User: The target is an archaeal DUF192 domain-containing protein, and the binder is a 66-residue minibinder.

Target sequence: MKITKNNKLIADKVCDCKSWKSFFGLRFRAGFKPFNAFLIHMLPDSVLDSFFVHFNFTAVWLTAQGKVLKVEKCTPNHFYAQVKSQNLVLELPANNKAGIKIGDTLFFQTAK

Starting design: DDEDEEEMLDIIRALAEDGDREALEQLLAILRRYIRLAEKSDSEDSREMREVLERIEQEVERYLSQ

Co-folded model of the target and the binder:
Amino acid sequence: MKITKNNKLIADKVCDCKSWKSFFGLRFRAGFKPFNAFLIHMLPDSVLDSFFVHFNFTAVWLTAQGKVLKVEKCTPNHFYAQVKSQNLVLELPANNKAGIKIGDTLFFQTAK
Amino acid sequence: DDEDEEEMLDIIRALAEDGDREALEQLLAILRRYIRLAEKSDSEDSREMREVLERIEQEVERYLSQ
Repeated sequence: MKITKNNKLIADKVCDCKSWKSFFGLRFRAGFKPFNAFLIHMLPDSVLDSFFVHFNFTAVWLTAQGKVLKVEKCTPNHFYAQVKSQNLVLELPANNKAGIKIGDTLFFQTAK
Repeated sequence: DDEDEEEMLDIIRALAEDGDREALEQLLAILRRYIRLAEKSDSEDSREMREVLERIEQEVERYLSQ
């Protein structure tokens, strides 16, 4: 899976975490590899947390259509409050240079 | 897929072998929260999530009862 903003590549090795994979996400990992982003499909009424995540990361809350609702730098062992209309959370390396801001629209496409 | 689920079970086994009871209890609490959230939805993804997480929950409970 690839993610773009204004035809600029954000990530090209995205883990599309649906169903039970959305529970695990970054948990128990040493880092993002072999992926460079994780797309978490949020359950209704769920909150993002970083328990069992052992490194900092950037979280981007999205609508189902890919509109950016919130961007936050996350650290291990925290809960992060819901935002209205959240559906997806994109997790990026803490040192990403993507420049994603509230109001941006991200595009998702399947690799091949 | 099957490889990812097996990898998660290996992680649980490793925590149990280390005797890290606190980590297993914390994991159990988070698993139960997500199972309850998934029960609120009738989607196929939510049903699959419940089934897989319930299997993982049972394994964690088994280790904690030993």

How does the design sit on the target?

Reply: All the structures and binding effects here come from computation, not laboratory measurement. The binder's three helices meet an aromatic patch formed by target Trp20, Phe23, Phe24, Phe28, Phe51 and Phe52. Helix 1 lies along target Trp20, Phe24 and Phe28, while binder Asp1 and Asp4 form salt bridges with target Lys21. Helix 2 covers target Phe23 and Phe52 and reaches the loop from Leu43 to Asp49. Helix 3 rests against target Trp20, Phe23 and Phe24 and hydrogen-bonds to Ser19.

User: The first trial makes the binder replacements Asp1→Met and Asp4→Ala. What happens?

Reply: It ranks about level with the start, which remains the incumbent, the best design so far. Both salt bridges to target Lys21 disappear, while Ala4 still touches target Trp20. Those charge pairs seem dispensable, perhaps because water competes for them.

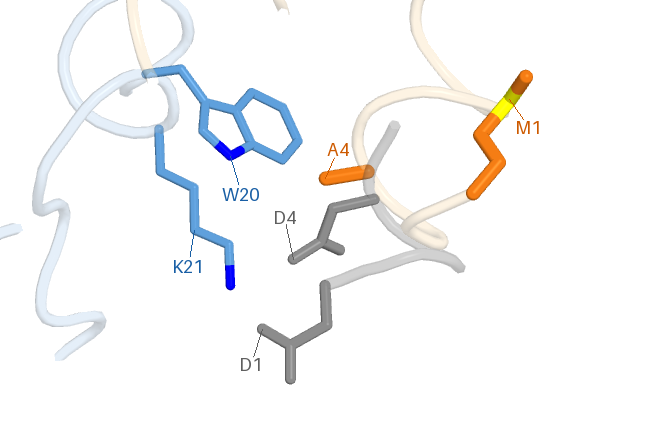
Asp1→Met and Asp4→Ala by target Trp20 and Lys21, with old side chains gray, new ones orange and target residues blue. Only one of the repeated predictions is pictured each time, with dashes for its possible hydrogen bonds; the text counts only contacts that most of the models share.

User: What about Asp4→Glu, Leu27→Ile, Asp45→Glu and Leu53→Val?

Reply: That ranks far worse, and the prediction cannot place the binder reliably. In the incumbent, both leucines lie against target Phe23, with Leu27 also reaching target Phe28 and Phe52. Isoleucine and valine branch close to the backbone and may fit poorly here, but no replacement is isolated.

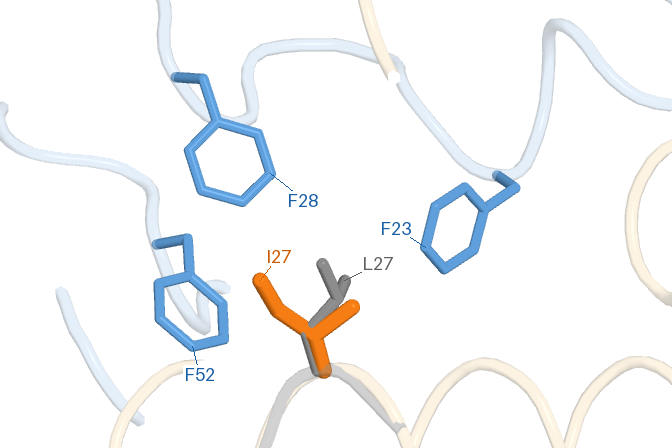
Leu27→Ile among target Phe23, Phe28 and Phe52.

User: And Leu31→Lys with Met49→Val?

Reply: The calculation strongly disfavors the pair, leaving the binding position uncertain. Lysine brings a charge to where Leu31 meets target Phe23, and valine is shorter than Met49, which spans target Ser19, Trp20 and Leu43. Either could be responsible.

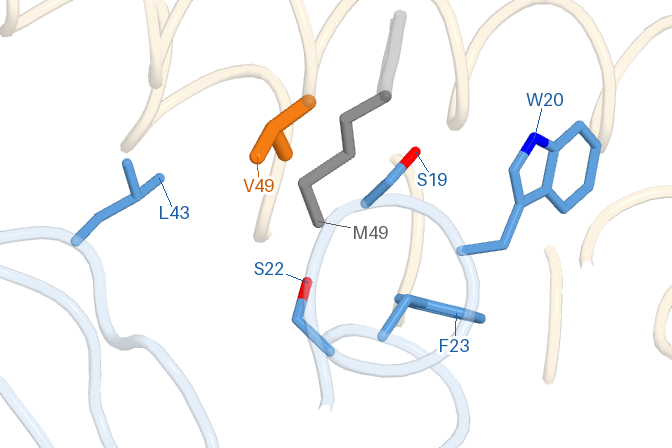
Met49→Val near target Ser19, Trp20, Phe23 and Leu43.

User: How do Ile11→Met and Leu53→Phe fare?

Reply: They come out far behind in the prediction. Met11 keeps the contact with target Phe28, and Phe53 adds target Trp20 to Phe23. However, binder Asp45 leaves target Ser19, and binder Asp1 loses its salt bridge. The bulky ring may be nudging helix 3 out of position.

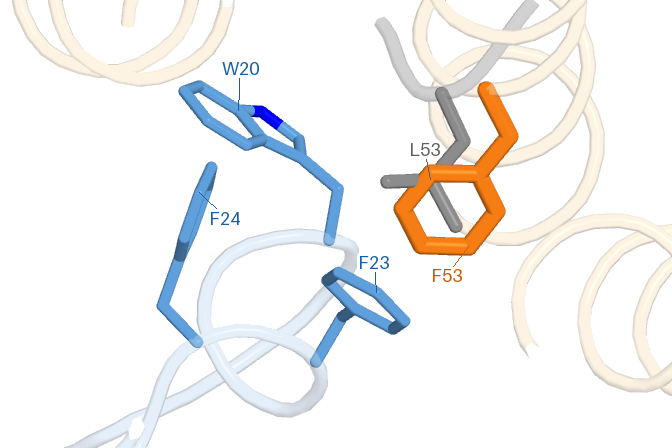
Leu53→Phe beside target Trp20, Phe23 and Phe24.

User: What do Asp4→Glu and Arg33→Lys do?

Reply: The ranking hardly moves, so the incumbent stays. Glu4 preserves the salt bridge to target Lys21. Where Arg33 leans on target Phe79, Lys33 only grazes that ring and target Val47. Both replacements conserve charge and appear tolerated.

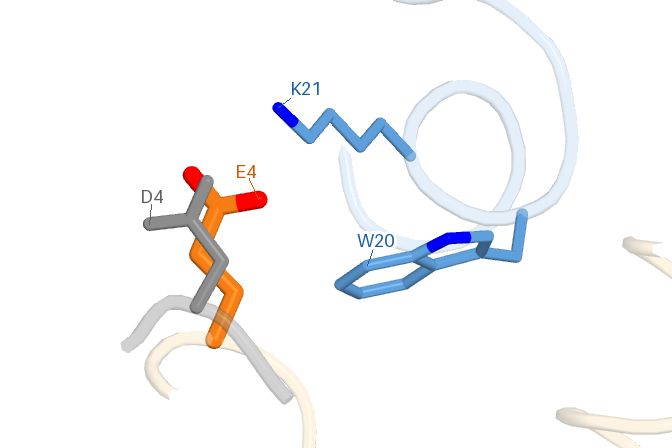
Asp4→Glu next to target Trp20 and Lys21.

User: Suppose the binder takes Ile11→Ala, Ile30→Asp, Ser46→Glu and Ile56→Tyr.

Reply: It ranks much worse, and no dependable arrangement emerges. Ile30 normally nestles among target Phe23, Phe51 and Phe52, where burying aspartate's charge is probably costly. Alanine also offers less surface to target Phe28, and tyrosine may crowd target Phe24, so the blame cannot be assigned.

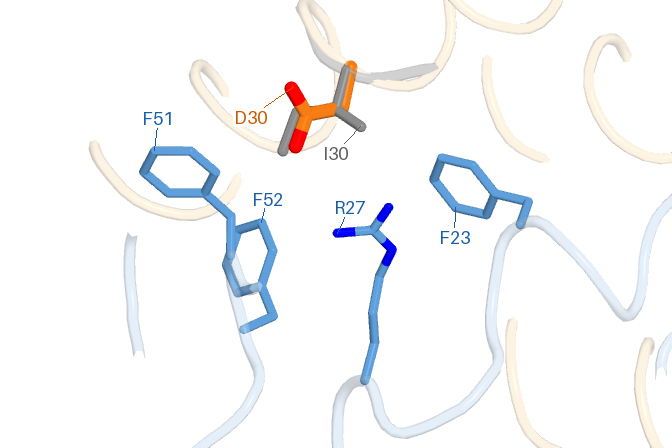
Ile30→Asp, superimposed on the incumbent's pose, with target Phe23, Arg27, Phe51 and Phe52.

User: Do Asp4→Val and Leu15→Ile change anything?

Reply: The prediction is essentially a tie, and neither is kept. Val4 touches target Trp20 but cannot pair with target Lys21, again suggesting that the salt bridge is optional. Binder position 15 merely brushes target Phe28 with either side chain.

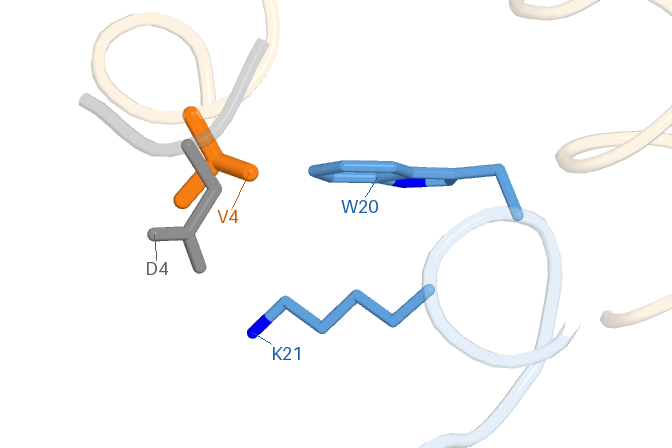
Asp4→Val alongside target Trp20 and Lys21.

User: What about Gln26→Leu and Tyr34→Glu?

Reply: This variant ranks better and becomes the incumbent. Gln26 touches target Phe52, whereas Leu26 covers both Phe51 and Phe52, a natural setting for a hydrophobic side chain. Glu34 stays against target Phe23, gains target Leu43, and trades the tyrosine's hydrogen bond to target Asp49 for one to target Ser46. Binder Ile30 loses target Phe51. Either replacement could supply the gain.

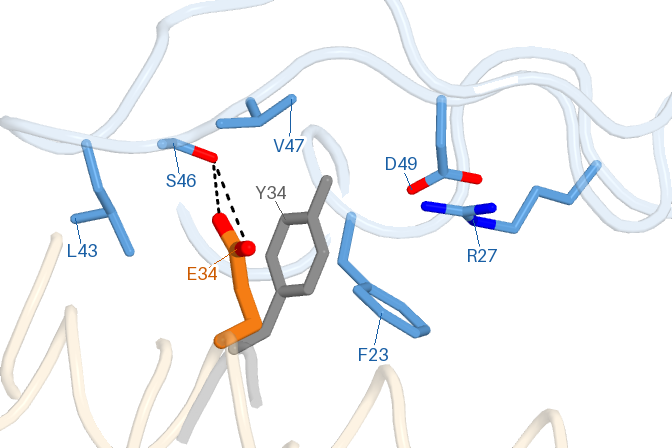
Tyr34→Glu with target Phe23, Leu43, Ser46 and Asp49.

User: How does the new incumbent take Leu37→Phe and Leu53→Lys?

Reply: The result falls far behind in the prediction. Phe37 exchanges target Leu43 for Val47. Lys53 keeps target Phe23 but loses Trp20, which Leu53 reaches in this incumbent, and binder Asp45 parts from target Ser19. A charge among aromatic rings is a plausible cause, though Phe37 may contribute.

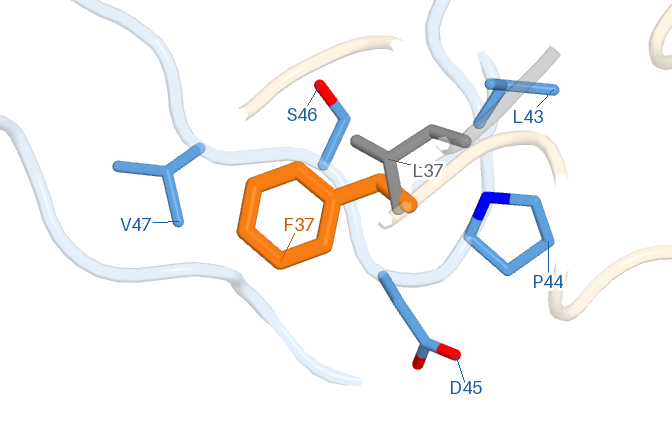
Leu37→Phe along the target loop from Leu43 to Val47.

User: And Ile11→Phe with Val52→Leu?

Reply: These rank worse. Phe11 still meets target Phe28, and Leu52 extends from target Trp20 to Phe24. Meanwhile binder Asp4 loses target Lys21, and binder Glu34 loses target Leu43. The extra bulk may shift the helices, though the contacts give no clear explanation.

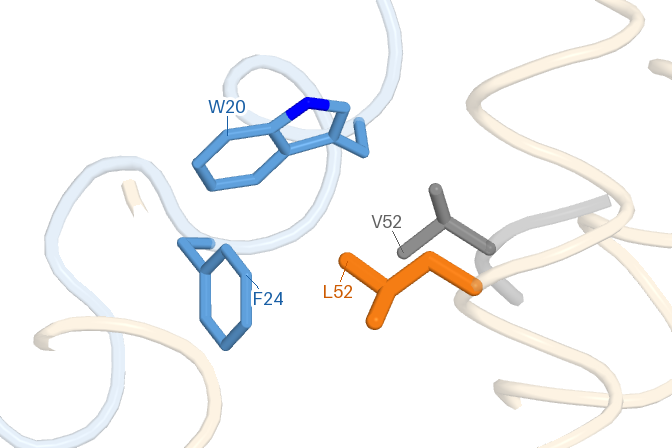
Val52→Leu beside target Trp20 and Phe24.

User: What comes of Leu26→Val, Leu27→Ile, Leu31→Phe and Arg33→Trp?

Reply: The set is heavily disfavored by the calculation, which finds no convincing placement. It reshapes much of the helix 2 surface facing target Phe23, Phe28, Phe51 and Phe52. All the new residues are hydrophobic, so shape probably matters as much as hydrophobicity.

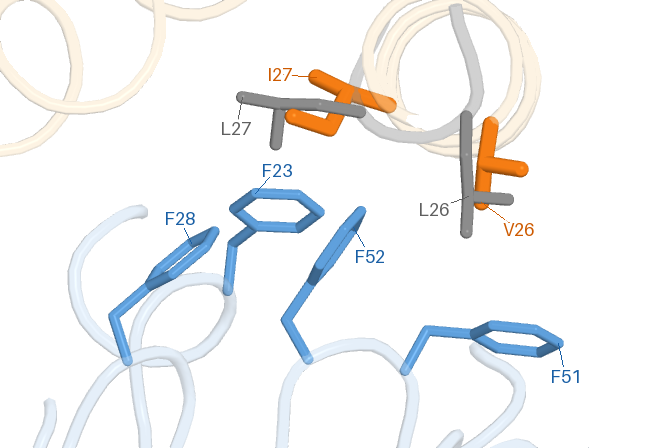
Leu26→Val and Leu27→Ile by target Phe23, Phe28, Phe51 and Phe52.

User: How about Asp1→Ser and Leu37→Ile?

Reply: They rank much the same as the incumbent, which stands. Binder position 1 only skims target Trp20 and Lys21 either way. Ile37 retains target Leu43 and Asp45 while losing Ser46, so this loop seems to accept either aliphatic side chain.

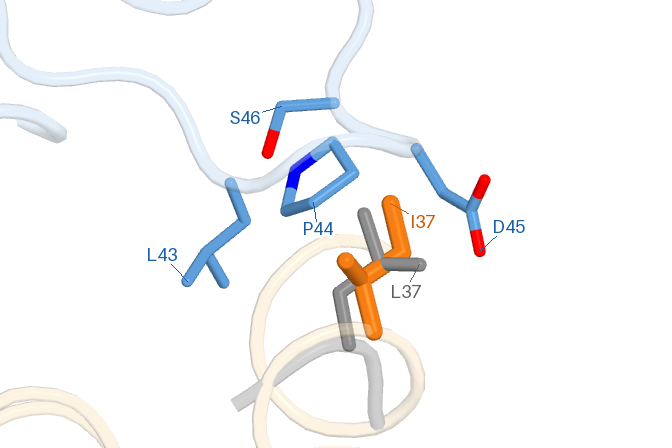
Leu37→Ile against target Leu43, Pro44, Asp45 and Ser46.

User: What happens with Asp4→Glu and Asp45→Asn?

Reply: The calculation shows no real preference, and the incumbent holds. Glu4 reproduces the contacts with target Trp20 and Lys21. Asn45 drifts from target Ser19, giving up the backbone hydrogen bond. That bond looks inessential, so its loss alone is unlikely to explain earlier setbacks.

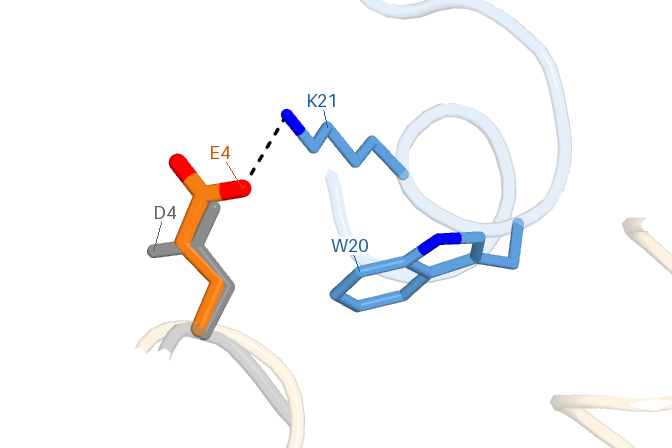
Asp4→Glu near target Trp20 and Lys21.

User: And Leu26→Ile with Ile30→Trp?

Reply: That comes out behind in the prediction. Ile26 loses target Phe51. Trp30 picks up target Phe51 and Phe79 and hydrogen-bonds to target Asp49, but lets go of target Phe52, while binder Glu34 loses its bond to target Ser46. The large ring's new contacts may come at its neighbors' expense.

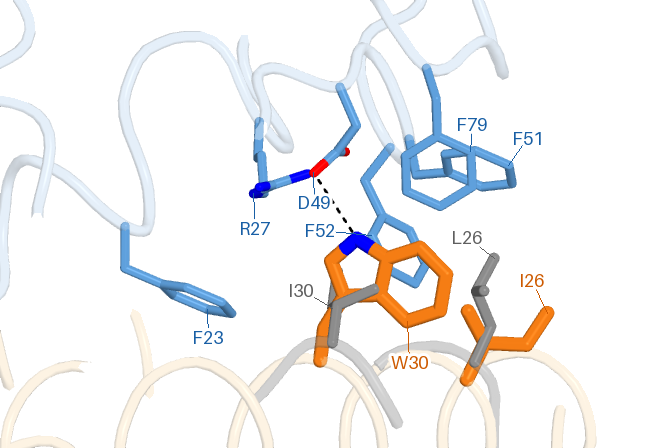
Leu26→Ile and Ile30→Trp with target Phe23, Asp49, Phe51, Phe52 and Phe79.

User: What about Asp4→Glu with Ile30→Leu?

Reply: The calculation favors this pair, and both enter the incumbent. Leu30 keeps target Phe23 and Phe52 and adds Phe51 and Phe79, apparently filling the aromatic hollow better than isoleucine. Glu4 has the same partners as Asp4 and appears in earlier ties, so Leu30 is the likelier contributor, though it is not tested alone.

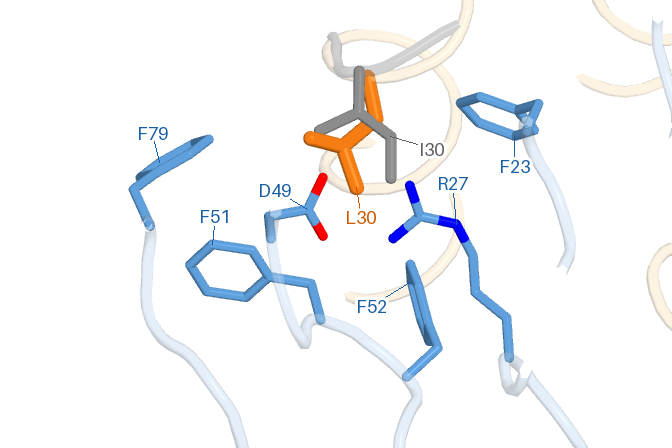
Ile30→Leu among target Phe23, Phe51, Phe52 and Phe79.

User: How do Leu30→Ala, Glu34→Leu, Glu48→Ala and Val52→Phe compare?

Reply: They rank far worse, with the binder's position unresolved. Ala30 is too short to fill the hollow, Ala48 cannot make the glutamate's hydrogen bond to target Ser19, and binder Phe52 may crowd target Trp20. Leu34 also removes a polar group beside the target loop. These effects cannot be separated.

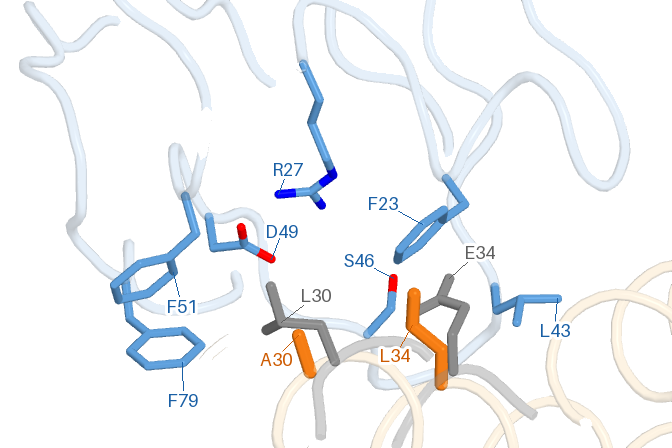
Leu30→Ala and Glu34→Leu with target Phe23, Leu43, Ser46, Phe51 and Phe79.

User: What of Met8→Val, Glu25→Ala, Leu37→Ile and Met49→Thr?

Reply: This combination comes out ahead in the prediction and is carried forward whole. Thr49 gives up target Leu43 but hydrogen-bonds to the backbone of target Ser19 and Trp20, which the similarly sized valine's side chain cannot do. Ile37 trades target Ser46 for Leu43, Val8 keeps target Phe24, and position 25 stays clear of the target. The new bonds are an attractive explanation, but nothing isolates them.

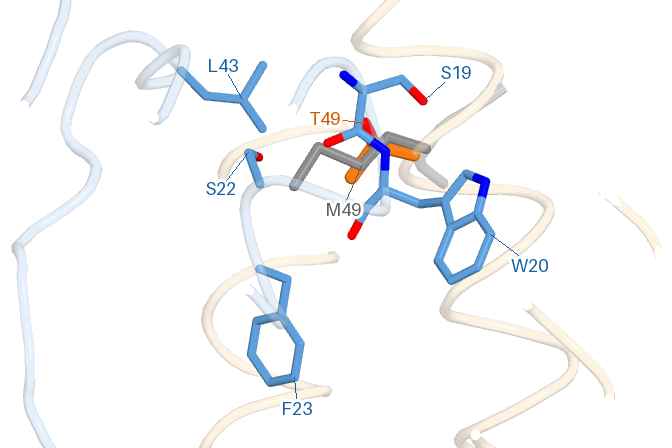
Met49→Thr by target Ser19, Trp20, Phe23 and Leu43.

User: And Glu5→Ile with Leu53→Arg?

Reply: They are strongly disfavored by the calculation. Ile5 makes only glancing contact with target Trp20, which Glu5 lies against. Arg53 abandons target Trp20 and Phe23 to hydrogen-bond with target Ser22, and binder Glu48 loses its bond to target Ser19. The new polar contact seems a poor exchange for leucine's hydrophobic fit.

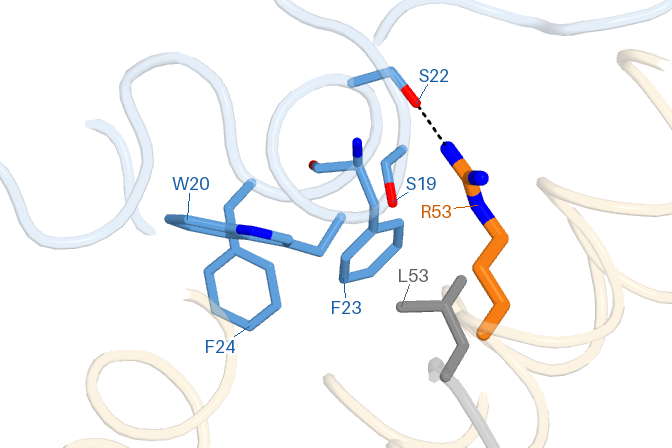
Leu53→Arg near target Ser19, Trp20, Ser22 and Phe23.

User: What do Ile11→Val and Leu31→His do?

Reply: They rank worse, so the incumbent stays. Val11 still touches target Phe28, and His31 reaches target Phe24 as well as Phe23. However, binder Leu27 loses target Phe23, and binder Leu53 loses target Trp20. The polar ring may unsettle this hydrophobic cluster, though the smaller valine could also matter.

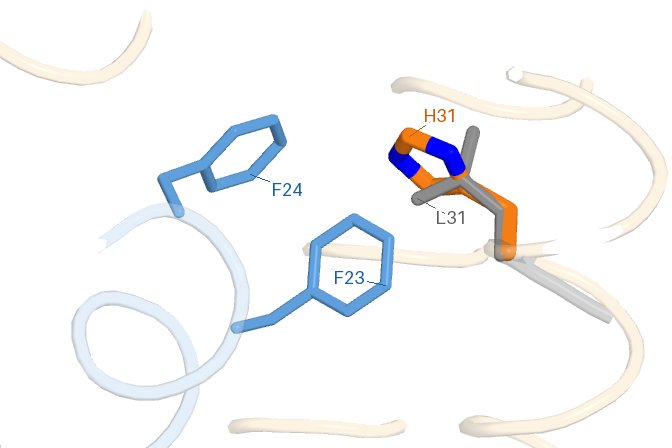
Leu31→His beside target Phe23 and Phe24.

User: Which design is best overall?

Reply: The incumbent, which ranks far better than the start and has a confidently predicted interface. It carries Asp4→Glu, Met8→Val, Glu25→Ala, Gln26→Leu, Ile30→Leu, Tyr34→Glu, Leu37→Ile and Met49→Thr.

Final design: DDEEEEEVLDIIRALAEDGDREALALLLALLRREIRIAEKSDSEDSRETREVLERIEQEVERYLSQ

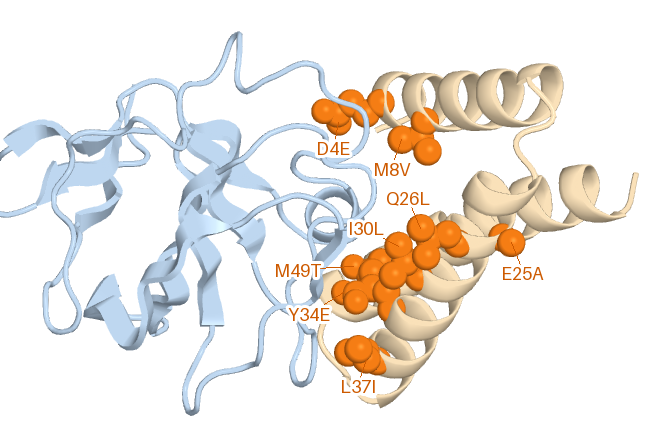
The final complex, with the target pale blue, the binder pale orange and side chains that differ from the start as orange spheres.

User: So what does this target want from a binder?

Reply: The predictions favor medium-sized aliphatic side chains over its aromatic patch. That means binder Leu26 and Leu30 against target Phe51 and Phe52, with Leu27, Leu30, Leu31 and Leu53 around target Phe23. Binder Ile11 covers target Phe28, Val52 meets target Trp20, and Val8 and Ile56 meet target Phe24. Every variant altering binder position 11, 27, 31, 52 or 53 falls behind, although always alongside other replacements.

At the rim, the favored design uses polar groups that fit their partners: binder Thr49 bonds to the backbone of target Ser19 and Trp20, Glu48 to target Ser19, and Glu34 to target Ser46. Binder position 37 accepts leucine or isoleucine, while positions 1 and 4 are permissive.

The calculations argue against charges at binder positions 30, 31 and 53, against bulky rings in the central aliphatic positions, and against shrinking the side chains that cover the target's phenylalanines.